# Side-chain replacements in a nanobody against a Bradyrhizobium DUF6894 protein

Our target was a DUF6894 domain-containing protein from an unclassified Bradyrhizobium, possibly just one domain of it: MRFYFSQPGTPPDEEGVEFVDADAAVKEAAQTALLLARDQQDLTDPLTLTVSSDDGTIGTVTVKVSIARSPTR

Our starting binder was this nanobody: EVQLVESGGRLVRTGGSLRLSCAASGFLGDIKIMGWFRQAPGKEREVVAAINIGDGRTWHADFVKGRFTISRDNAKNTVYLQMNSLKPEDTAVYYCAAQYPPFAPRSEGFYSYWGQGTQVTVSS

Folding the sequences together gives this model.
Amino acid sequence: MRFYFSQPGTPPDEEGVEFVDADAAVKEAAQTALLLARDQQDLTDPLTLTVSSDDGTIGTVTVKVSIARSPTR
Amino acid sequence: EVQLVESGGRLVRTGGSLRLSCAASGFLGDIKIMGWFRQAPGKEREVVAAINIGDGRTWHADFVKGRFTISRDNAKNTVYLQMNSLKPEDTAVYYCAAQYPPFAPRSEGFYSYWGQGTQVTVSS
Repeated sequence: MRFYFSQPGTPPDEEGVEFVDADAAVKEAAQTALLLARDQQDLTDPLTLTVSSDDGTIGTVTVKVSIARSPTR
Repeated sequence: EVQLVESGGRLVRTGGSLRLSCAASGFLGDIKIMGWFRQAPGKEREVVAAINIGDGRTWHADFVKGRFTISRDNAKNTVYLQMNSLKPEDTAVYYCAAQYPPFAPRSEGFYSYWGQGTQVTVSS
């Protein structure tokens, strides 16, 4: 089954990639999002990938890091 | 981090051939796709070819129509672009790029690492 991946504000690549099912495609999107988020200039910017098929949107994956520093006296 | 260094760009005559090389170094374990892009004066940068370094699948833009072939030497961590039947329209700076995902080889936004570029000039 063919799946497509995109970031916000960009169209997906029209070629797509074959995965056995939607769960496999979503897992790949999640692993990719973690790698891309690791390399962001601002690690607290959320990173979102959208997964779709020929039948429409499957879902989104979002990675967000929140940093809360403990106050010091 | 990954470093990419292109080489092989030069002046060639129309109809000539040229092979570009892209040597990759650094921590390469998570990279799944490498590609070639080009940017001619006054034009947007565009994808030329891409290769999945794990399974060897390739993609080539329609405008190269079998004239260009991307390949990889796994032992050397090097990607090549063989360019045949060169035309003046192929004159551009050619960039090597690498990305983590195994998908969207034509999407510039997924490429995390870029070389400095190598100039290819095709004369009449």

The site combined a helical stretch of the target, including Glu28, Ala29, Thr32, Leu35, Leu36, Arg38 and Asp39, with the strand residues Phe5, Ser6, Val17, Phe19 and Leu49. Target loops supplied Gln7, Asp13 and Glu15. Numbering ran sequentially along each chain, without an antibody scheme.

The nanobody met this surface through its third binding loop, CDR3. Its Tyr100, Pro101 and Pro102 lay against the helical part, Phe103 and Phe110 each spanned helix and strand, and Ala104 and Arg106 touched target Asp13. All the structures and changes in binding here were computed, and none was measured at the bench.

## Lysine in place of Pro102

The first mutant, with lysine in place of Pro102 in CDR3, was predicted to weaken binding. Proline had rested against target Glu28, so you might have imagined a salt bridge from lysine. The mutant, however, had no reliable placement on the target, leaving no evidence of such a pair. The starting design remained the running best.

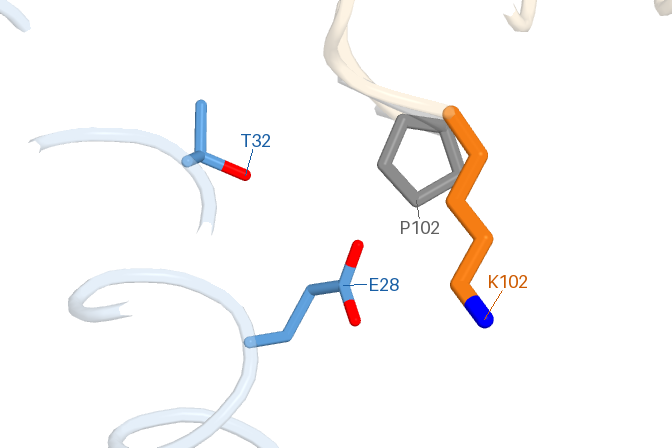
Lysine in place of binder Pro102, with the old side chain gray, the new one orange, and target Glu28 and Thr32 blue. These views use one predicted model apiece and draw its polar contacts as dashes; some don't hold up in repeat predictions, and the text doesn't count them.

## Tryptophan in place of Phe103

Tryptophan in place of Phe103 in CDR3 was favored by the calculation. Phenylalanine had touched target Phe5, Val17, Glu28 and Thr32. Tryptophan kept Phe5 and Thr32 and traded the others for Ala29 and Leu49, suggesting that its larger ring better filled the nonpolar space between helix and strands.

Elsewhere, binder Lys32 gained a salt bridge to target Glu28 and binder Pro101 reached target Leu36. The losses included binder Tyr100's hydrogen bond to target Asp39 and binder Arg106's salt bridge to target Asp13. This mutant became the running best.

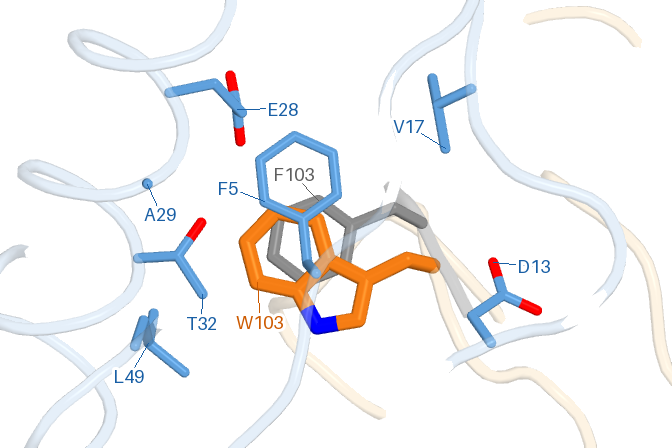
Tryptophan in place of binder Phe103, among target Phe5, Val17, Glu28, Ala29, Thr32 and Leu49.

## Histidine in place of Lys32, tryptophan in place of Arg106

With histidine in place of Lys32 in CDR1 and tryptophan in place of Arg106 in CDR3, the nanobody was expected to be a weaker binder. Lys32 had paired with target Glu28, while Arg106 had no lasting partner at this stage. Removing positive charges beside an acidic surface may have mattered, but the mutant's position was uncertain and the two effects could not be separated. Neither replacement was kept.

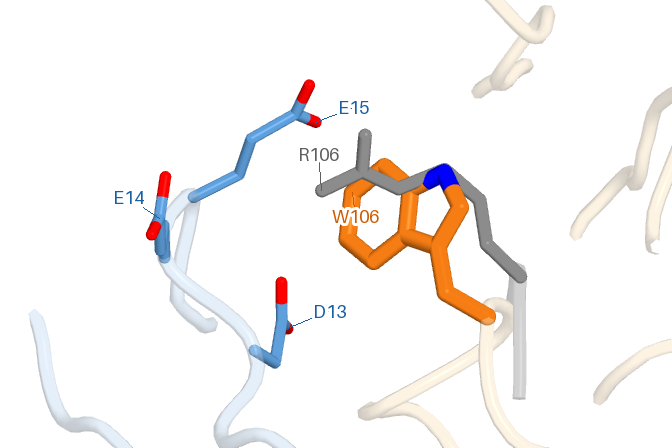
Tryptophan in place of binder Arg106, with target Asp13, Glu14 and Glu15.

## Isoleucine in place of Pro102

Isoleucine in place of Pro102 was predicted to strengthen binding. It preserved proline's contact with target Glu28 and also reached target Val17, a plausible partner for a branched hydrocarbon. Binder Tyr100 recovered its hydrogen bond to target Asp39, although binder Lys32 lost its bridge to Glu28. Added nonpolar surface or a freer backbone could have accounted for the gain. Ile102 joined Trp103 in the running best.

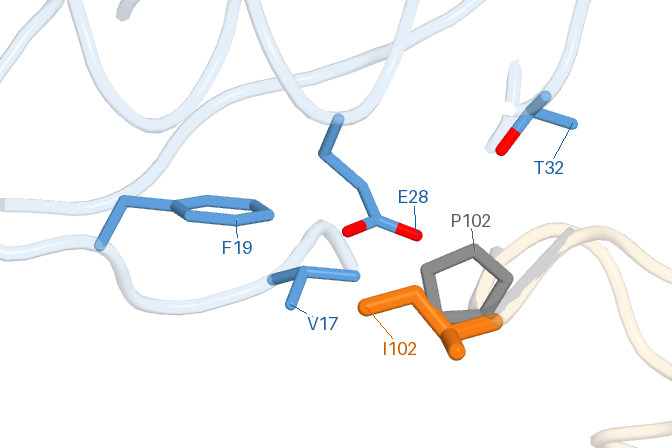
Isoleucine in place of binder Pro102, with target Val17, Phe19, Glu28 and Thr32.

## Lysine in place of Arg57, asparagine in place of Arg106

The calculation strongly disfavored lysine in place of Arg57 together with asparagine in place of Arg106. Arg57, in CDR2, had sat near the like charge of target Arg2, and Arg106 had only grazed target Glu15. Those contacts did not explain so large a drop, and no dependable bound arrangement emerged. The running best was unchanged.

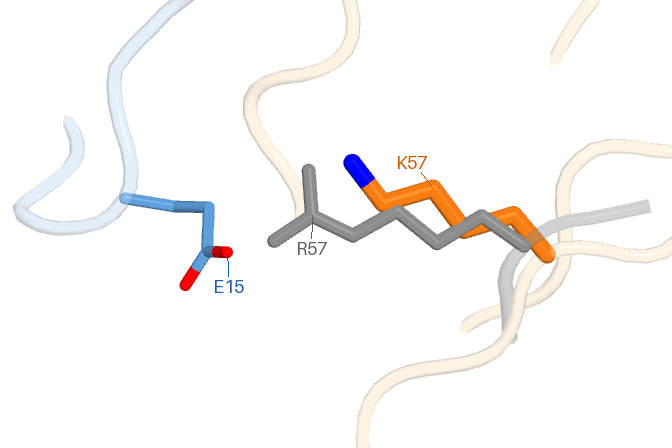
Lysine in place of binder Arg57, with target Glu15.

## Lysine in place of Gln99, tryptophan in place of Phe110

Lysine in place of Gln99 and tryptophan in place of Phe110, both in CDR3, were together expected to help. Neither side chain at position 99 engaged the target consistently. Phe110 had by now been lying against target Gln7 and Thr10, whereas tryptophan touched Ser6, Gln7, Leu36 and Leu49.

A broad ring against those leucines seemed the likelier explanation, although lysine was never tested alone and could have contributed. Both replacements entered the running best.

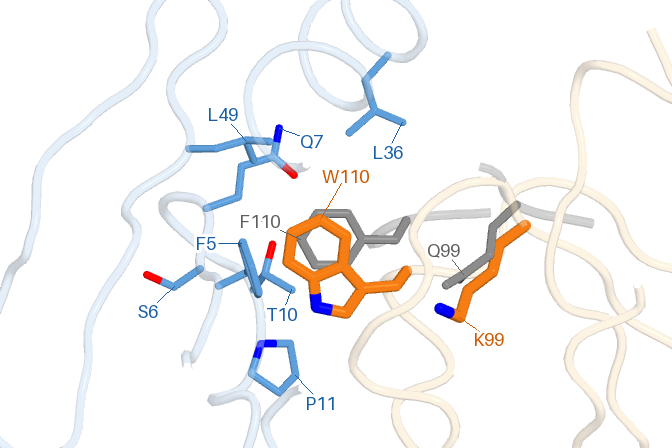
Tryptophan in place of binder Phe110 and lysine in place of Gln99, with target Ser6, Gln7, Thr10, Leu36 and Leu49.

## Histidine in place of Ile102

Histidine in place of Ile102 was expected to hurt. In the running best, isoleucine now touched only target Glu28, and histidine added Val17. Next door, however, binder Trp103 lost target Ala29 and Leu49 and picked up Glu28. The polar ring may have unsettled its neighbor, so isoleucine stayed.

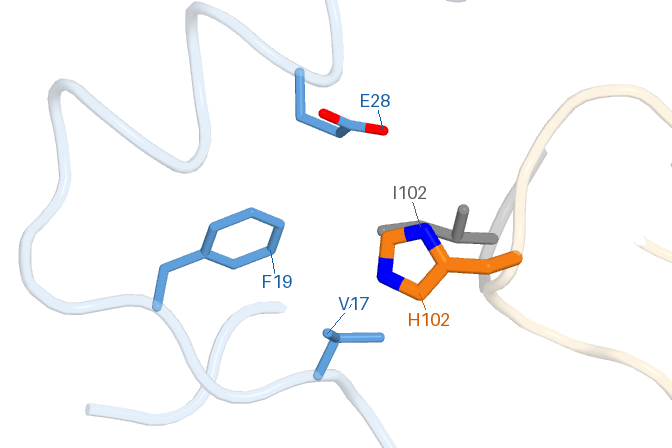
Histidine in place of binder Ile102, with target Val17, Phe19 and Glu28.

## Lysine in place of Trp59, tyrosine in place of Trp103

A mutant with lysine in place of Trp59 and tyrosine in place of Trp103 was expected to be a much weaker binder. Trp59, in CDR2, had merely brushed target Glu15, while Trp103 had nestled among target Phe5, Ala29, Thr32 and Leu49. A smaller ring bearing a hydroxyl may have suited that space poorly, but two things changed and the mutant could not be placed with confidence. Both tryptophans were retained.

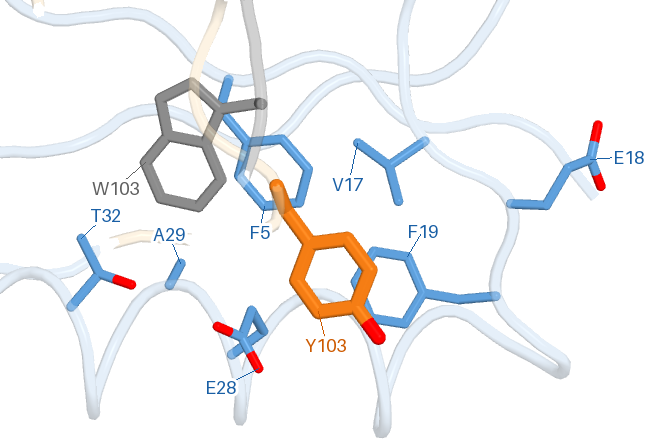
Tyrosine in place of binder Trp103, laid onto the earlier design's pose, with target Phe5, Val17, Glu28, Ala29 and Thr32.

## Arginine in place of Trp59

Arginine in place of Trp59 left predicted binding essentially unchanged. Where tryptophan had skimmed target Glu15, arginine lay against it and formed a salt bridge. Why no benefit? Charged groups give up favorable contacts with water when they pair, and that cost may have offset the attraction. The running best kept Trp59.

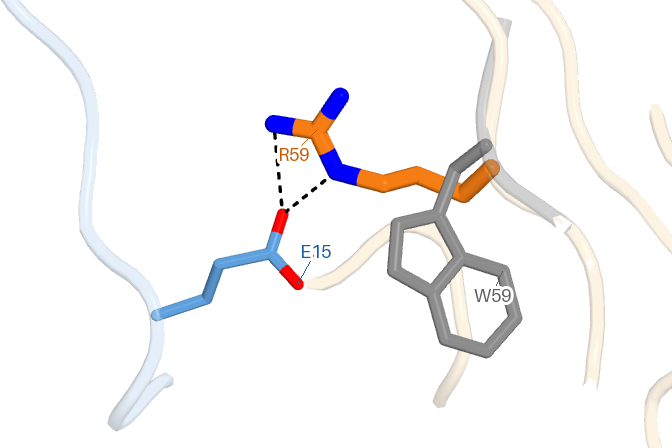
Arginine in place of binder Trp59, with target Glu15.

## Alanine in place of Pro105, glycine in place of Ser107

Alanine in place of Pro105, combined with glycine in place of Ser107, was predicted to weaken binding greatly. Proline had made only a glancing contact with target Glu15, and serine, alanine and glycine had no persistent partners. The contacts therefore offered little explanation. Both replacements tend to loosen a backbone, so CDR3 may have held its shape less well. Neither went forward.

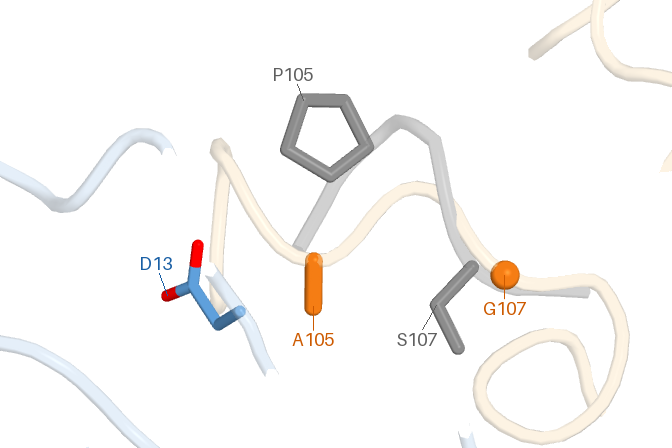
Alanine in place of binder Pro105 and glycine in place of Ser107, with target Asp13 and the old binder laid onto the new pose.

## Lysine in place of Ala104

Lysine in place of Ala104 in CDR3 was heavily disfavored by the calculation. Like alanine, it touched target Asp13, and it added a hydrogen bond to the backbone of target Pro11. Its binder neighbors Ile102 and Trp103 gained contacts too, so the contacts did not account for the result. Perhaps a long side chain was hard to accommodate against this target loop. Alanine stayed.

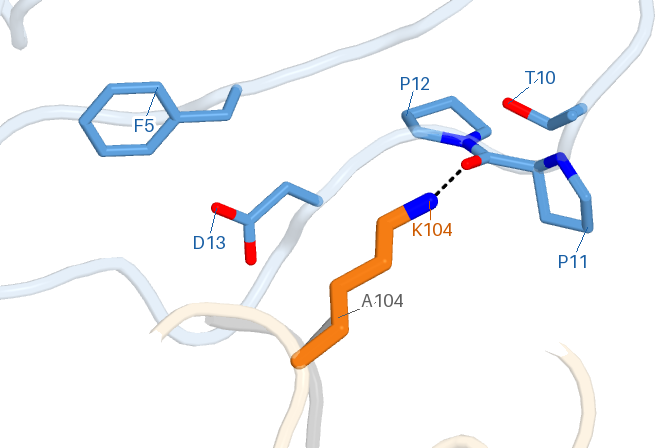
Lysine in place of binder Ala104, with target Phe5, Thr10, Pro11, Pro12 and Asp13.

## Asparagine in place of Ile102

With asparagine in place of Ile102, binding was predicted to weaken. Both side chains leaned on target Glu28, but over in CDR1, binder Asp30 lost a salt bridge to target Arg38. Taken with lysine and histidine, this suggested that position 102 preferred a nonpolar side chain despite its acidic neighbor. The running best stood.

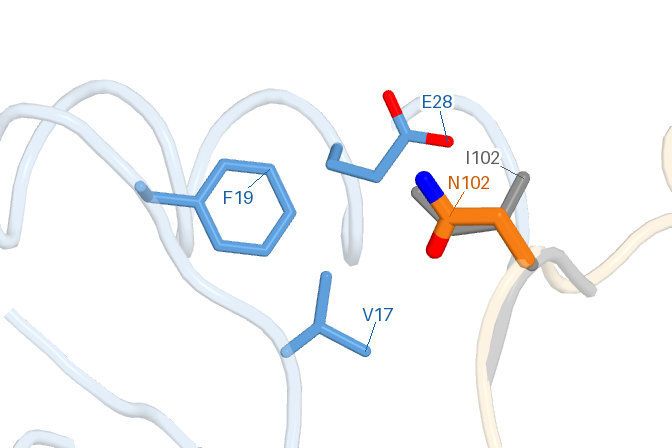
Asparagine in place of binder Ile102, with target Val17, Phe19 and Glu28.

## Tyrosine in place of Trp110

The calculation disfavored tyrosine in place of Trp110. Tryptophan had covered target Ser6, Gln7, Leu36 and Leu49, while tyrosine met only Thr10. An aromatic ring alone was apparently not enough to hold the leucine patch, and Trp110 was kept.

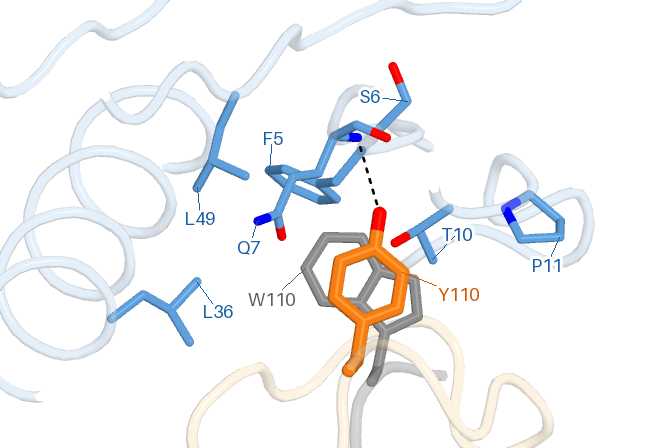
Tyrosine in place of binder Trp110, with target Ser6, Gln7, Thr10, Leu36 and Leu49.

## Valine in place of Ile102, leucine in place of Ala104

Valine in place of Ile102 plus leucine in place of Ala104 was expected to hurt considerably. Valine kept target Glu28 and added Val17, leucine kept target Asp13, and binder Trp110 lost target Ser6. These modest shifts hardly explained the drop. Bulk at position 104 was a reasonable suspect after the lysine result, but this pair did not isolate it. Neither replacement was adopted.

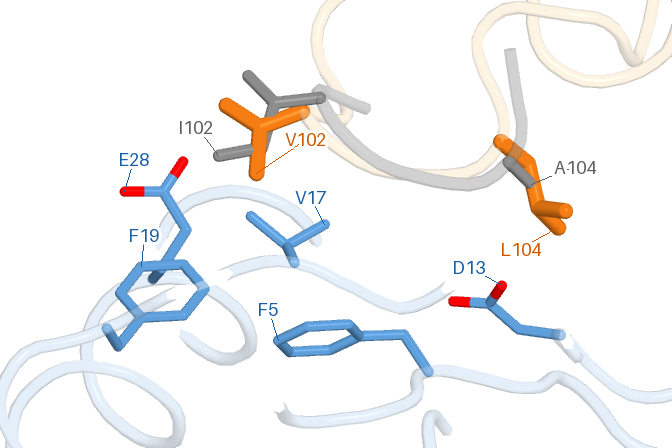
Valine in place of binder Ile102 and leucine in place of Ala104, with target Phe5, Asp13, Val17, Phe19 and Glu28.

## Asparagine in place of Lys32, aspartate in place of Trp110

The mutant carrying asparagine in place of Lys32 and aspartate in place of Trp110 was expected to be a weaker binder. Lys32 no longer had a regular partner, and asparagine scarcely reached target Glu28. Aspartate held none of tryptophan's contacts with target Ser6, Gln7, Leu36 and Leu49. A short, charged group facing leucines was the more plausible cause, though it was not tested alone. The running best held.

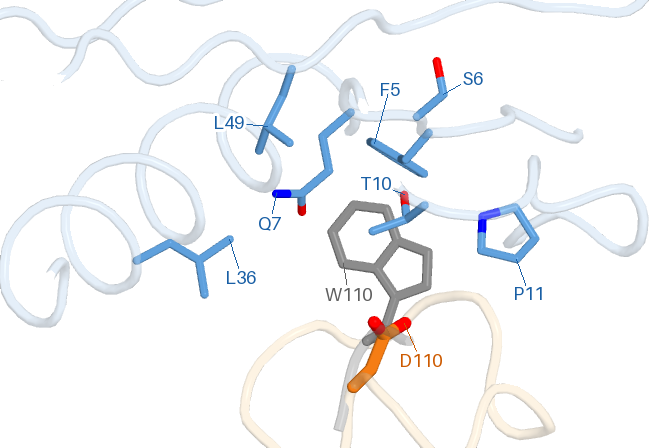
Aspartate in place of binder Trp110, with target Ser6, Gln7, Leu36 and Leu49.

## Phenylalanine in place of Trp103

Phenylalanine in place of Trp103 was predicted to weaken binding sharply. The smaller ring still touched target Phe5 and Thr32 but gave up Ala29 and Leu49. This single reversal supported the earlier inference that tryptophan's extra reach mattered, and Trp103 remained.

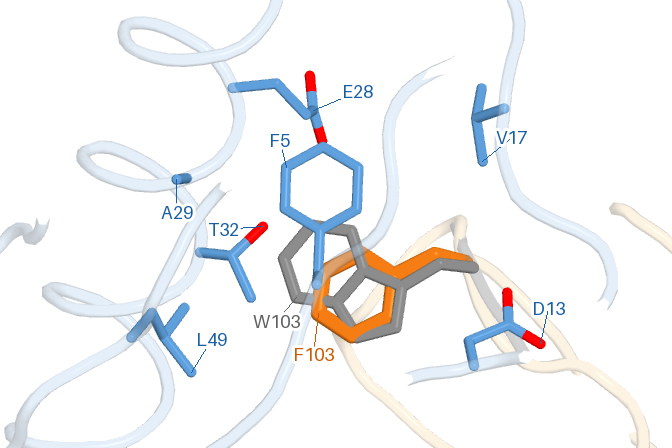
Phenylalanine in place of binder Trp103, with target Phe5, Ala29, Thr32 and Leu49.

## Lys99, Ile102, Trp103 and Trp110 together

The overall best had lysine in place of Gln99, isoleucine in place of Pro102, and tryptophan in place of both Phe103 and Phe110. It was expected to be a far stronger binder than the start, though confidence in its modelled interface was only moderate.

Its sequence was: EVQLVESGGRLVRTGGSLRLSCAASGFLGDIKIMGWFRQAPGKEREVVAAINIGDGRTWHADFVKGRFTISRDNAKNTVYLQMNSLKPEDTAVYYCAAKYPIWAPRSEGWYSYWGQGTQVTVSS

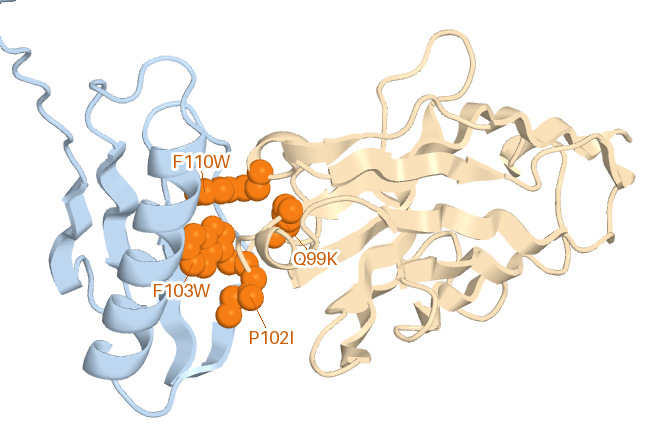
The whole final complex, with the target pale blue, the binder pale orange, and side chains that differ from the start as orange spheres.

So what did this target want from a binder? The predictions favored a largely nonpolar CDR3 spanning helix and strands. The clearest preference was tryptophan at 103, against target Phe5, Ala29, Thr32 and Leu49. They also favored tryptophan at 110 against target Leu36 and Leu49, isoleucine at 102 beside target Glu28, and a small alanine at 104 against target Asp13.

Around that core, binder Tyr100 and Pro101 covered the helical face, binder Asp30 paired with target Arg38, and binder Arg106 paired with target Glu15, although none of these was tested individually.

The predictions argued against polar or charged side chains at 102, smaller ones at 103 and 110, long ones at 104, and exchanging Pro105 and Ser107 together for more flexible residues. An added salt bridge or hydrogen bond was not by itself enough for the calculation to favor a design.